# Recognition of an Antitoxin by an Antibody Fv

The target was an antitoxin, possibly a single domain of the full protein.

Target sequence: MKERIISNPDICGGEPCIKGTRIPVHIILSHLAAGDDFDIILKNFPGITIEDIKACLEYASYLATEKEISIS

The binder was a 232-residue antibody Fv comprising heavy-chain (HC) and light-chain (LC) variable domains.

Starting sequences: VH: QVQLQQSGPELVRPGVSVKISCKGSGHTSTNLGLHWVRQSHVKSLEWIGVINIEFENSNYNQRFKGKATMTVDKSSSTAYLELARLTSEDSAIYYCSRHEYSDKEYERYWGQGTTLTVSS VL: DIMLTQSPLSLPVSLGDQASISCRSSQGLLSLSGDNDLEWYLQKPGQSPKLLIYKASNRTSGVPDRFSGSGSGTDFILKISRVEAEDLGVYYCFQSRDQPYTFGGGTKLEIK

Modelled complex:
């Protein structure tokens, strides 16, 4: 998960992106939210893997847990 | 609707490079992939590779690495295929193809093709 | 690379005949979502390929219902129930399961 998602100010303005690409995590998540399955995403984003898509989901899952902990 | 217009036919000598263009127009919603395919008399249809128009990440068929370079110019909605160190084996019709993926329909939009003839 | 083998290479028919074209894949084409990543194209002389069937069995918009695709895994068939003159040309299968994506060698549908 952490090896596949990086934040580099020079690439995505510091946004979390898939390592080795300029693809932000939120772009992948927005496609999933729109109903695209993994196969559609892999076809639309050549060069990424299933593990990259899962890493985007794990990142979102961590953030959801972190916000809950921070509030309480 | 998506429309793809390719540059005109090319007749070139061996050893040079050529750059084929594919200009897109029309509405696209989810289709971000632009594919290049060539068709020769000997090998028929061969997939060269795909490039994501928005993020410019790409994958090449290994057989075309070093031969083909795909680029895009987002400001003009134009994709390019550059072919290096041409030989007569590169003579073919080169197509760009853009894919529309949706839960209802699976569309392919093809350019008209660009004929490349590499004279011996 | 996934190899697609089409048969026959040439299919002579009379108008009104049923036609069947086979595409055999060297590897399974079933995607993660359970769809077969197999397409059928028709190319008429001097034209770009035109998509007829996607996901092995789904007709694209505007394709007549006399065209049907079937099969799963490695063996796929395109059927034309009543061949018309506009159906003549070269048919290709295509896989988008694994890169490099590959085409079959083509099947020429022609008049006897």
């Amino acid at each position: 998960m952490k090896e596949r998602i990086i934040s580099n100010p020079d690439i995505c303005g510091g946004e979390p992106c898939i390592k080795g690409t300029r693809i932000p995590v939120h772009i992948i998540l927005s496609h999933l939210a729109a109903g695209d399955d993994f196969d559609i995403i892999l076809k639309n984003f050549p060069g990424i893997t299933i593990e990259d898509i899962k890493a985007c989901l794990e990142y979102a899952s961590y953030l959801a847990t972190e916000k809950e902990i921070s509030i309480s | 609707q998506v429309q793809l217009q390719q540059s005109g036919p090319e007749l070139v000598r061996p050893g040079v490079s050529v750059k084929i263009s594919c200009k897109g127009s029309g509405h696209t919603s989810t289709n971000l992939g632009l594919h290049w395919v060539r068709q020769s008399h000997v090998k028929s249809l061969e997939w060269i590779g795909v490039i994501n128009i928005e993020f410019e990440n790409s994958n090449y068929n290994q057989r075309f690495k070093g031969k083909a370079t795909m680029t895009v110019d987002k400001s003009s909605s134009t994709a390019y295929l550059e072919l290096a160190r041409l030989t007569s084996e590169d003579s073919a019709i080169y197509y760009c193809s853009r894919h529309e993926y949706s839960d209802k329909e699976y569309e392919r939009y093809w350019g008209q093709g660009t004929t490349l003839t590499v004279s011996s | 690379d996934i190899m697609l083998t089409q048969s026959p290479l040439s299919l002579p028919v009379s108008l009104g005949d049923q036609a069947s074209i086979s595409c055999r894949s060297s590897q399974g084409l079933l995607s993660l979502s359970g769809d077969n990543d197999l397409e059928w194209y028709l190319q008429k002389p001097g034209q770009s390929p035109k998509l007829l069937i996607y996901k092995a069995s789904n007709r694209t918009s505007g394709v007549p219902d006399r065209f049907s695709g079937s099969g799963s895994g490695t063996d796929f068939i395109l059927k034309i129930s009543r061949v018309e003159a506009e159906d003549l040309g070269v048919y290709y299968c295509f896989q988008s399961r694994d890169q490099p994506y590959t085409f079959g060698g083509g099947t020429k549908l022609e008049i006897k």

The site combined a hydrophobic patch (I23, P24, I27 and F45), loop residues P46 and G47, and a polar helical face bearing D39, K43 and N44. Binder residues are prefixed HC or LC, and unprefixed residues belong to the target. Numbering runs sequentially along each chain and follows no antibody scheme. All structures and binding outcomes were computed predictions, and none was measured.

## 1. HC F55S, HC N59A and HC Y106W

As far as binding the target went, HC F55S, HC N59A and HC Y106W were predicted to be severely detrimental. In the starting design, HC F55 had rested against I23, P24, I27 and F45, and HC N59 against P46, while HC Y106 had made no stable contact. The mutant could not be placed reliably on the target. Losing the ring from the hydrophobic patch was a plausible cause, although that change was not isolated.

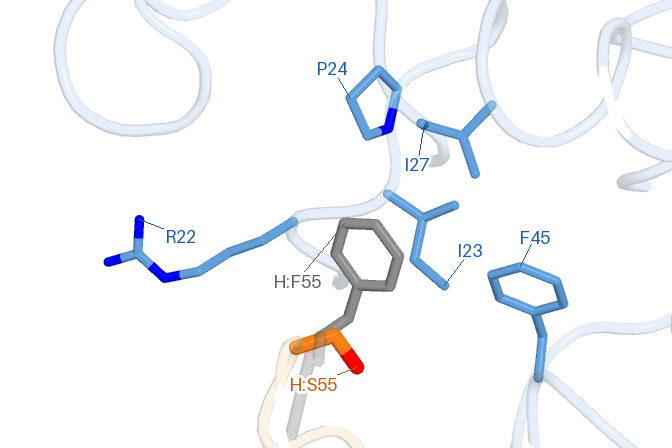
HC F55S near target I23, P24, I27 and F45, overlaid on the earlier pose, with the old side chain gray, the new one orange and target residues blue. The close-ups each come from a single predicted structure, whose polar contacts are dashed; a bond that most other predictions lack is treated as absent in the text.

## 2. HC V50F, HC F55Y and HC N57F

Engineered into the parent sequence, still the starting design, HC V50F, HC F55Y and HC N57F loosened predicted binding. HC V50 had touched P46, and HC N57 had hydrogen-bonded to that proline's backbone. No dependable binding mode emerged, so crowding around P46 and a poorly accommodated hydroxyl at the hydrophobic patch remained conjectures.

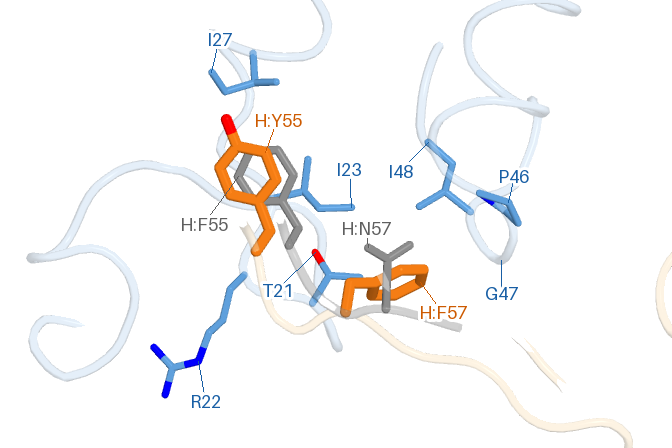
HC F55Y and HC N57F with target T21, I23, I27 and P46.

## 3. HC F55L and LC S31R

If tested, the mutant carrying HC F55L and LC S31R was expected to fall far behind the parent sequence. It replaced both the ring on the hydrophobic patch and a serine that had hydrogen-bonded to D39. Leucine kept the hydrophobicity and arginine offered a complementary charge, but the modelled complex was too uncertain to show what either did.

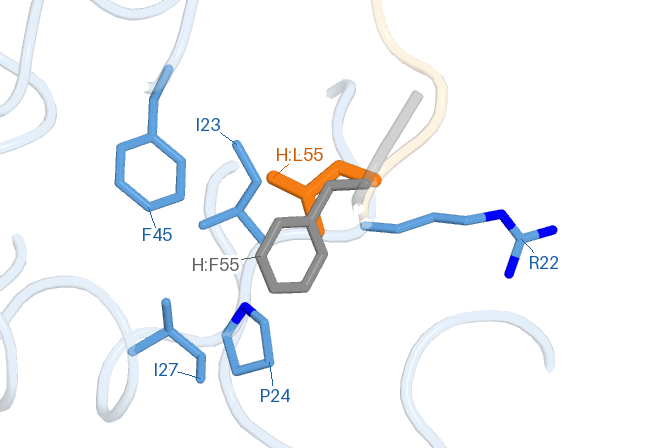
HC F55L, overlaid on the earlier pose, with target I23, P24, I27 and F45.

## 4. HC N59L and HC Y106E

In terms of predicted binding, HC N59L and HC Y106E made the binder superior to the parent sequence. HC L59 lay against G47, whereas the asparagine had met P46, and LC S96 gained a hydrogen bond to K43. Leucine may have fitted well over the backbone that glycine leaves exposed. HC position 106 had no persistent contact before or after, though an indirect contribution remained possible. This mutant became the parent sequence.

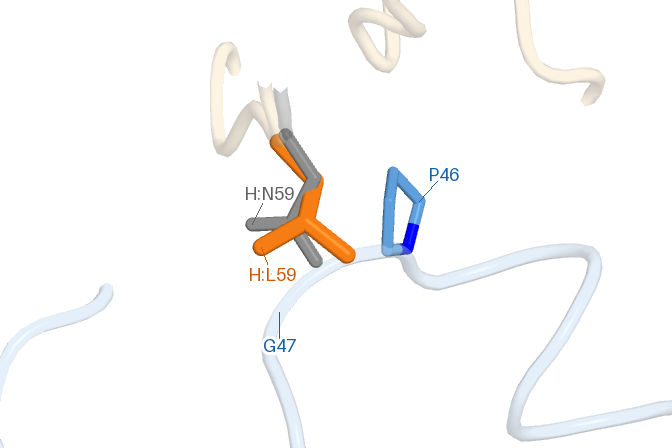
HC N59L with target P46 and G47.

## 5. HC N31K, HC Y101W and LC S33A

For target binding, HC N31K, HC Y101W and LC S33A were together computed to be neutral. HC K31 exchanged a hydrogen bond to H31 for wider packing and a salt bridge with D36, while HC W101 reproduced the tyrosine's contacts with K43 and N44. However, LC positions 31 to 33 lost their hydrogen bonds to D39. Gains and losses may have cancelled, and the parent sequence was retained.

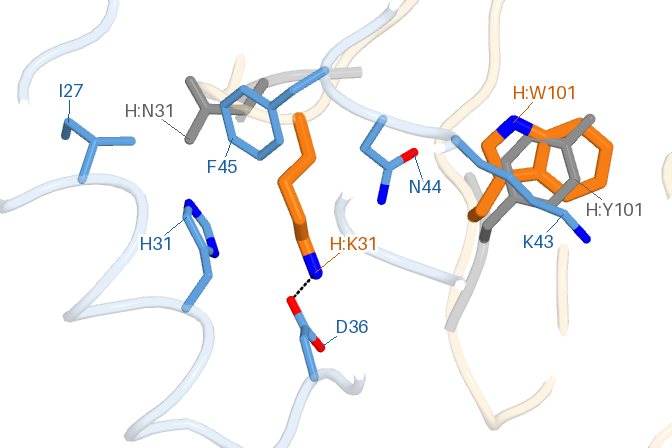
HC N31K and HC Y101W with target H31, D36, K43 and N44.

## 6. LC S33D and LC D37Y

Introduced into the parent sequence, LC S33D and LC D37Y weakened modelled binding. LC D33 kept its backbone hydrogen bond but brought negative charge beside the target's D37 and D39. LC Y37 touched D39 and K43 at the expense of the salt bridge to K43, and LC R97 lost its bridge to D39. Added packing apparently could not offset the poorer charge pairing, and neither mutation was kept.

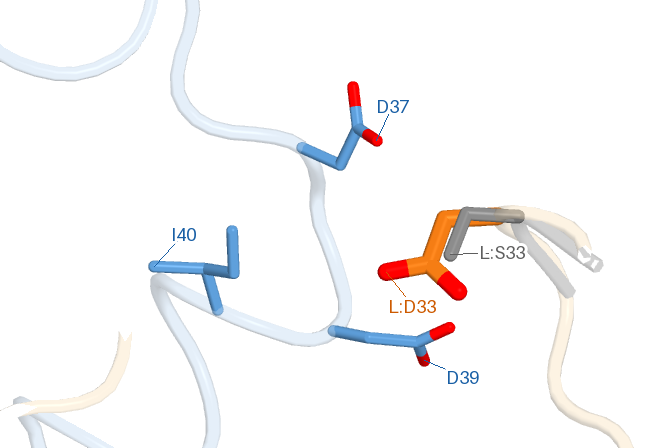
LC S33D with target D37, D39 and I40.

## 7. HC G33S and HC N57F

In a test, HC G33S with HC N57F would be expected to trail the parent sequence. HC S33 formed a hydrogen bond to the N44 backbone, but HC N52 lost its own. HC F57 spread across T21, P46 and G47 while giving up the bond to the P46 backbone. The original polar contacts may have been worth more than their replacements, and the mutant was set aside.

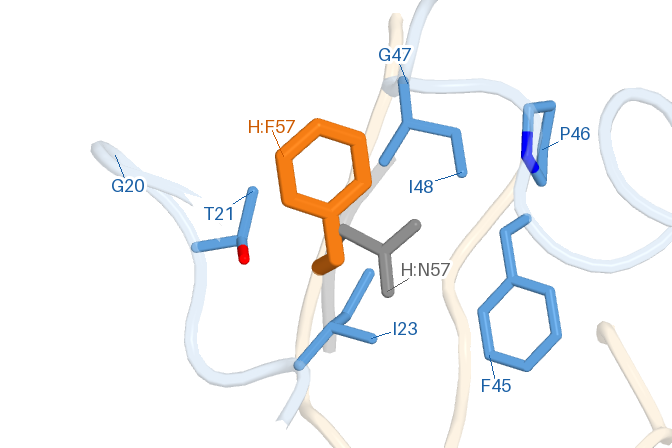
HC N57F with target T21, P46 and G47.

## 8. HC V50W, HC L59Y and HC Y101Q

Where binding was concerned, HC V50W, HC L59Y and HC Y101Q were predicted to be strongly detrimental. HC W50 reached from K43 to P46, and HC Y59 stayed on G47. HC Q101 only grazed I40, abandoning the tyrosine's contacts with K43 and N44, and LC S96 lost its bond to K43. Either the missing ring or the added bulk could have disturbed this region, and none of the mutations was retained.

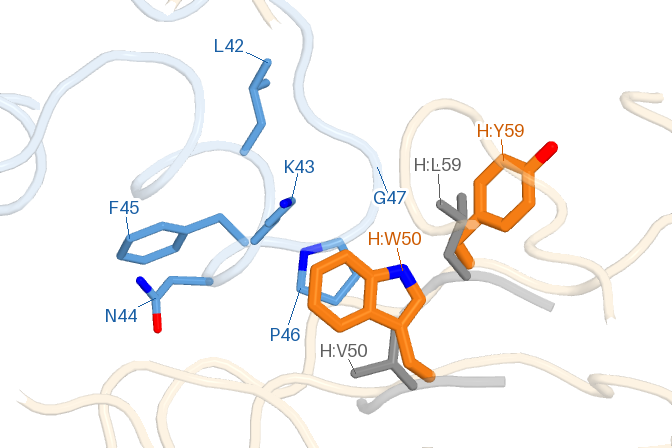
HC V50W and HC L59Y with target K43, N44, F45, P46 and G47.

## 9. HC N57T, HC H99F and LC D35K

Built into the parent sequence, HC N57T, HC H99F and LC D35K tightened predicted binding. HC T57 preserved the hydrogen bond to the P46 backbone and added contact with T21, a dual role suited to threonine's hydroxyl and methyl groups. HC F99, like the histidine, only brushed N44. LC K35 found no regular partner, although its charge may have suited the acidic stretch of the target. The contributions could not be separated, and all three entered the parent sequence.

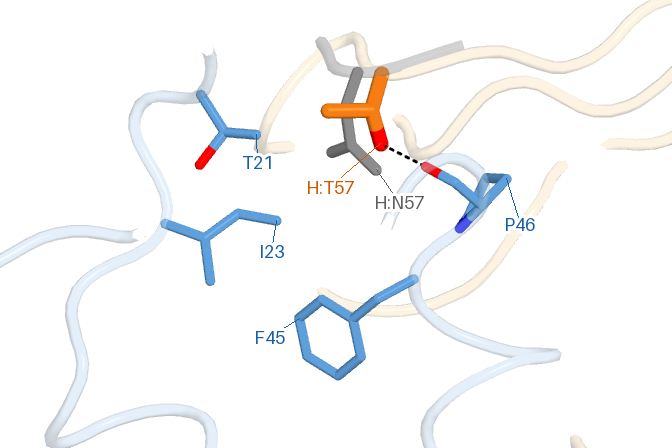
HC N57T with target T21 and P46.

## 10. HC G33R and LC S31A

Were HC G33R and LC S31A tested, the mutant was predicted to finish behind the parent sequence. Unlike glycine, HC R33 engaged N44 through packing and a hydrogen bond, but HC Y101 lost its backbone bond there. LC A33 lacked the hydroxyl that had bonded to D39. The new contacts apparently did not repay the losses, and the parent sequence stood.

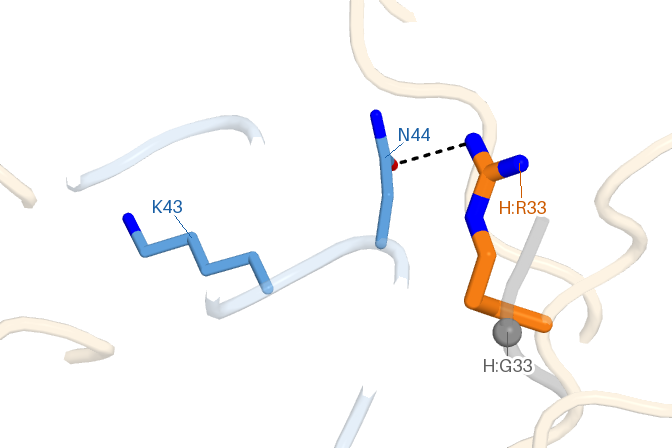
HC G33R with target K43 and N44.

## 11. HC N31D, HC L59N and HC D103N

In modelled binding, HC N31D, HC L59N and HC D103N left the binder on par with the parent sequence. HC D31 turned a glancing contact with H31 into a hydrogen bond. HC N103 removed a negative charge near D36 and bonded to the G35 backbone, while HC N59 kept P46 but released G47. That loss may have balanced the polar gains, and the mutations were not adopted.

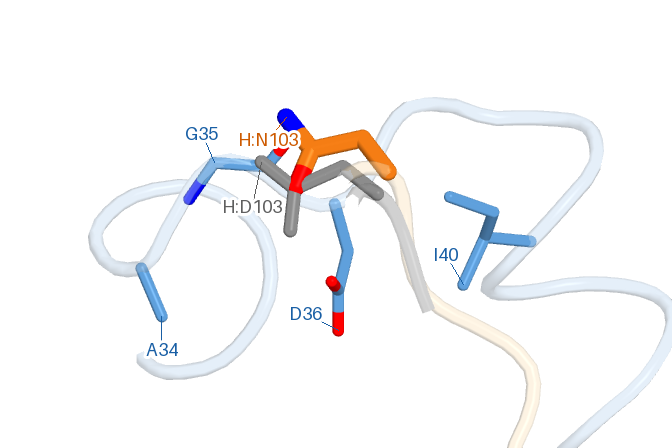
HC D103N with target G35 and D36.

## 12. HC G33A and LC Q99D

As far as target binding went, HC G33A and LC Q99D were predicted to be beneficial. HC A33 just reached K43 and N44, and LC position 99 remained without a stable contact. Elsewhere, LC S33 gained a hydrogen bond to D39, and HC Y101 met I40 while losing its backbone bond to N44. The direct contacts did not explain the gain, which may have reflected a subtle resettling of the loops. Both mutations joined the parent sequence.

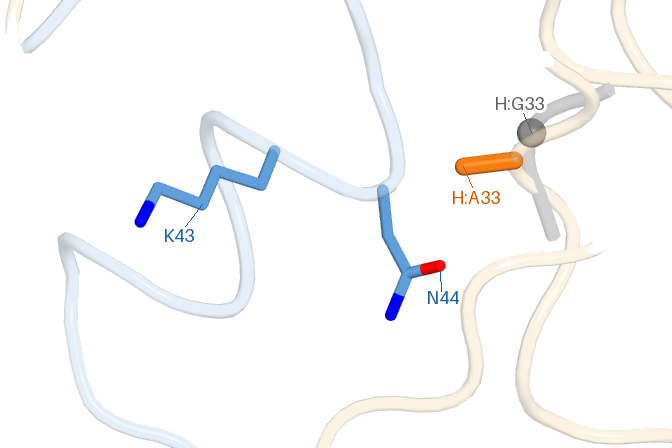
HC G33A with target K43 and N44.

## 13. HC A33L and HC N52I

Placed in the parent sequence, HC A33L and HC N52I greatly loosened computed binding. HC L33 extended onto N44 and P46. HC I52 lay against F45 and P46 but could not supply the asparagine's hydrogen bond to the N44 backbone, and HC T57 lost its bond to P46. Covering polar backbone with nonpolar groups probably carried a penalty, and the pair was discarded.

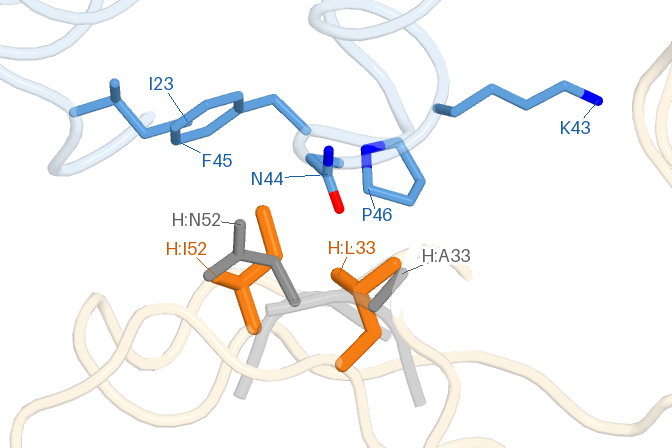
HC N52I and HC A33L with target N44, F45 and P46.

## 14. HC S58A and LC S96I

If tested, HC S58A with LC S96I was expected to come out level with the parent sequence. HC position 58 remained at the fringe of P46 and G47. LC I96 replaced a hydrogen bond to K43 with packing, and HC Y101 gained contact with N44, while LC positions 31 to 33 lost hydrogen bonds to D39. The contacts did not clearly explain why these losses were tolerated. The parent sequence was unchanged.

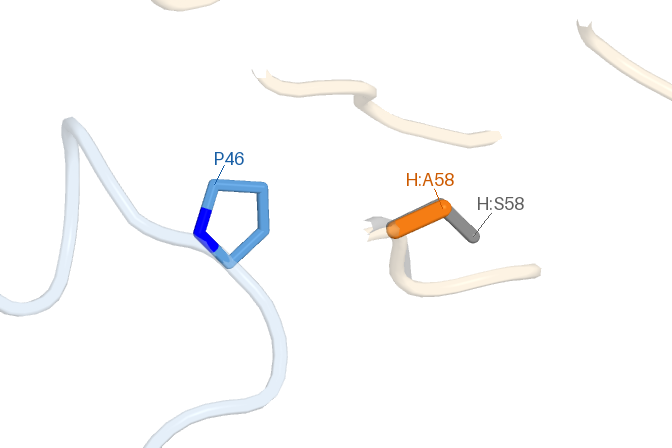
HC S58A with target P46.

## 15. HC F55L, HC T57F and LC S31R

In terms of predicted affinity, HC F55L, HC T57F and LC S31R made the binder inferior to the parent sequence. The Fv shifted, and HC L55 left the hydrophobic patch for T21. HC F57 covered P46 and G47, which HC L59 no longer reached, and HC positions 52 and 57 lost their bonds to the target backbone. LC R31 formed a salt bridge with D39 but approached the like-charged K43. The bridge apparently could not compensate, and the mutant was dropped.

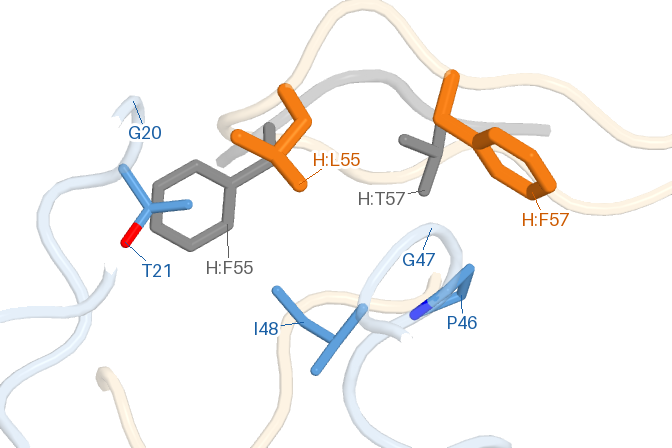
HC F55L and HC T57F with target T21, P46 and G47, the old binder overlaid on the new pose.

## 16. HC F55I and HC T57M

With respect to binding, HC F55I and HC T57M were computed to be detrimental. HC I55 retained I23 and F45 but missed P24 and I27. HC M57 touched T21, I23, G47 and I48 without bonding to the P46 backbone, and HC N52 and HC L59 each lost packing. Methionine's reach seemed a poor exchange for the ring and the hydrogen bond, and neither mutation was kept.

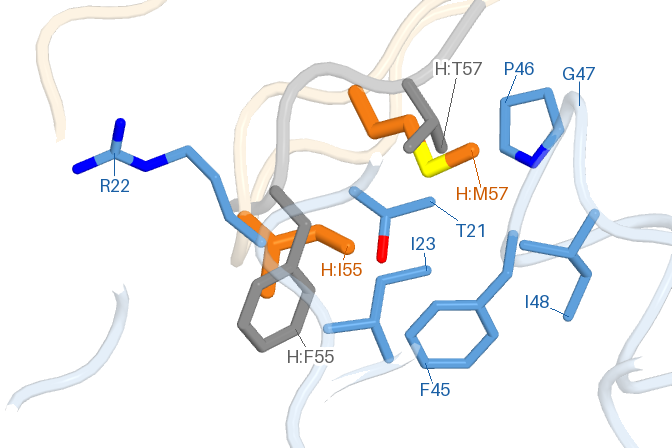
HC T57M and HC F55I with target T21, I23, F45, G47 and I48.

## What the target asked of a binder

Mutant 12 was the best design overall, with a confidently modelled interface and far better predicted binding than the start. It carried HC G33A, HC N57T, HC N59L, HC H99F, HC Y106E, LC D35K and LC Q99D.

Final sequences: VH: QVQLQQSGPELVRPGVSVKISCKGSGHTSTNLALHWVRQSHVKSLEWIGVINIEFETSLYNQRFKGKATMTVDKSSSTAYLELARLTSEDSAIYYCSRFEYSDKEEERYWGQGTTLTVSS VL: DIMLTQSPLSLPVSLGDQASISCRSSQGLLSLSGKNDLEWYLQKPGQSPKLLIYKASNRTSGVPDRFSGSGSGTDFILKISRVEAEDLGVYYCFQSRDDPYTFGGGTKLEIK

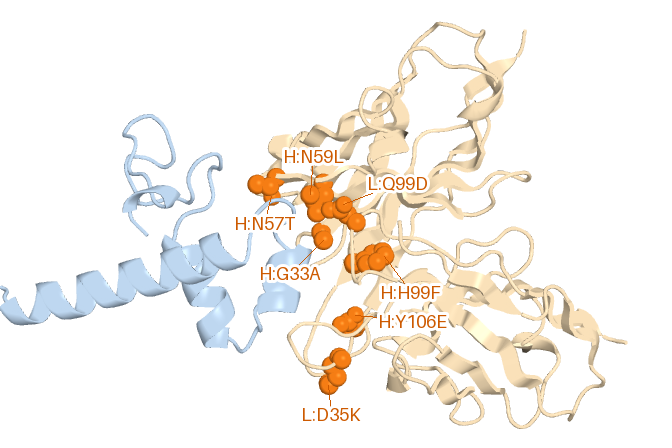
The final complex, with the target pale blue, the binder pale orange and side chains that differ from the start shown as orange spheres.

Because mutations always came in groups, preferences at single positions were inferences. The predictions favored phenylalanine at HC 55 over the hydrophobic patch, since every mutant that replaced it fared worse. Beside it, they favored compact side chains able to hydrogen-bond to the N44 and P46 backbone, namely HC N52 and HC T57. HC V50 and HC L59 supplied aliphatic packing around P46 and G47. A small alanine suited HC 33, and an aromatic residue at HC 101 suited K43.

On the charged face, the predictions favored LC D37 opposite K43 and the serines and backbone of LC 31 to 33 around D39, although some of those hydrogen bonds could be traded without net loss. They disfavored combinations that placed an acid at LC 33, put bulky residues at HC 33, 50 or 57, or exchanged hydrogen bonds to the target's backbone for more nonpolar contact.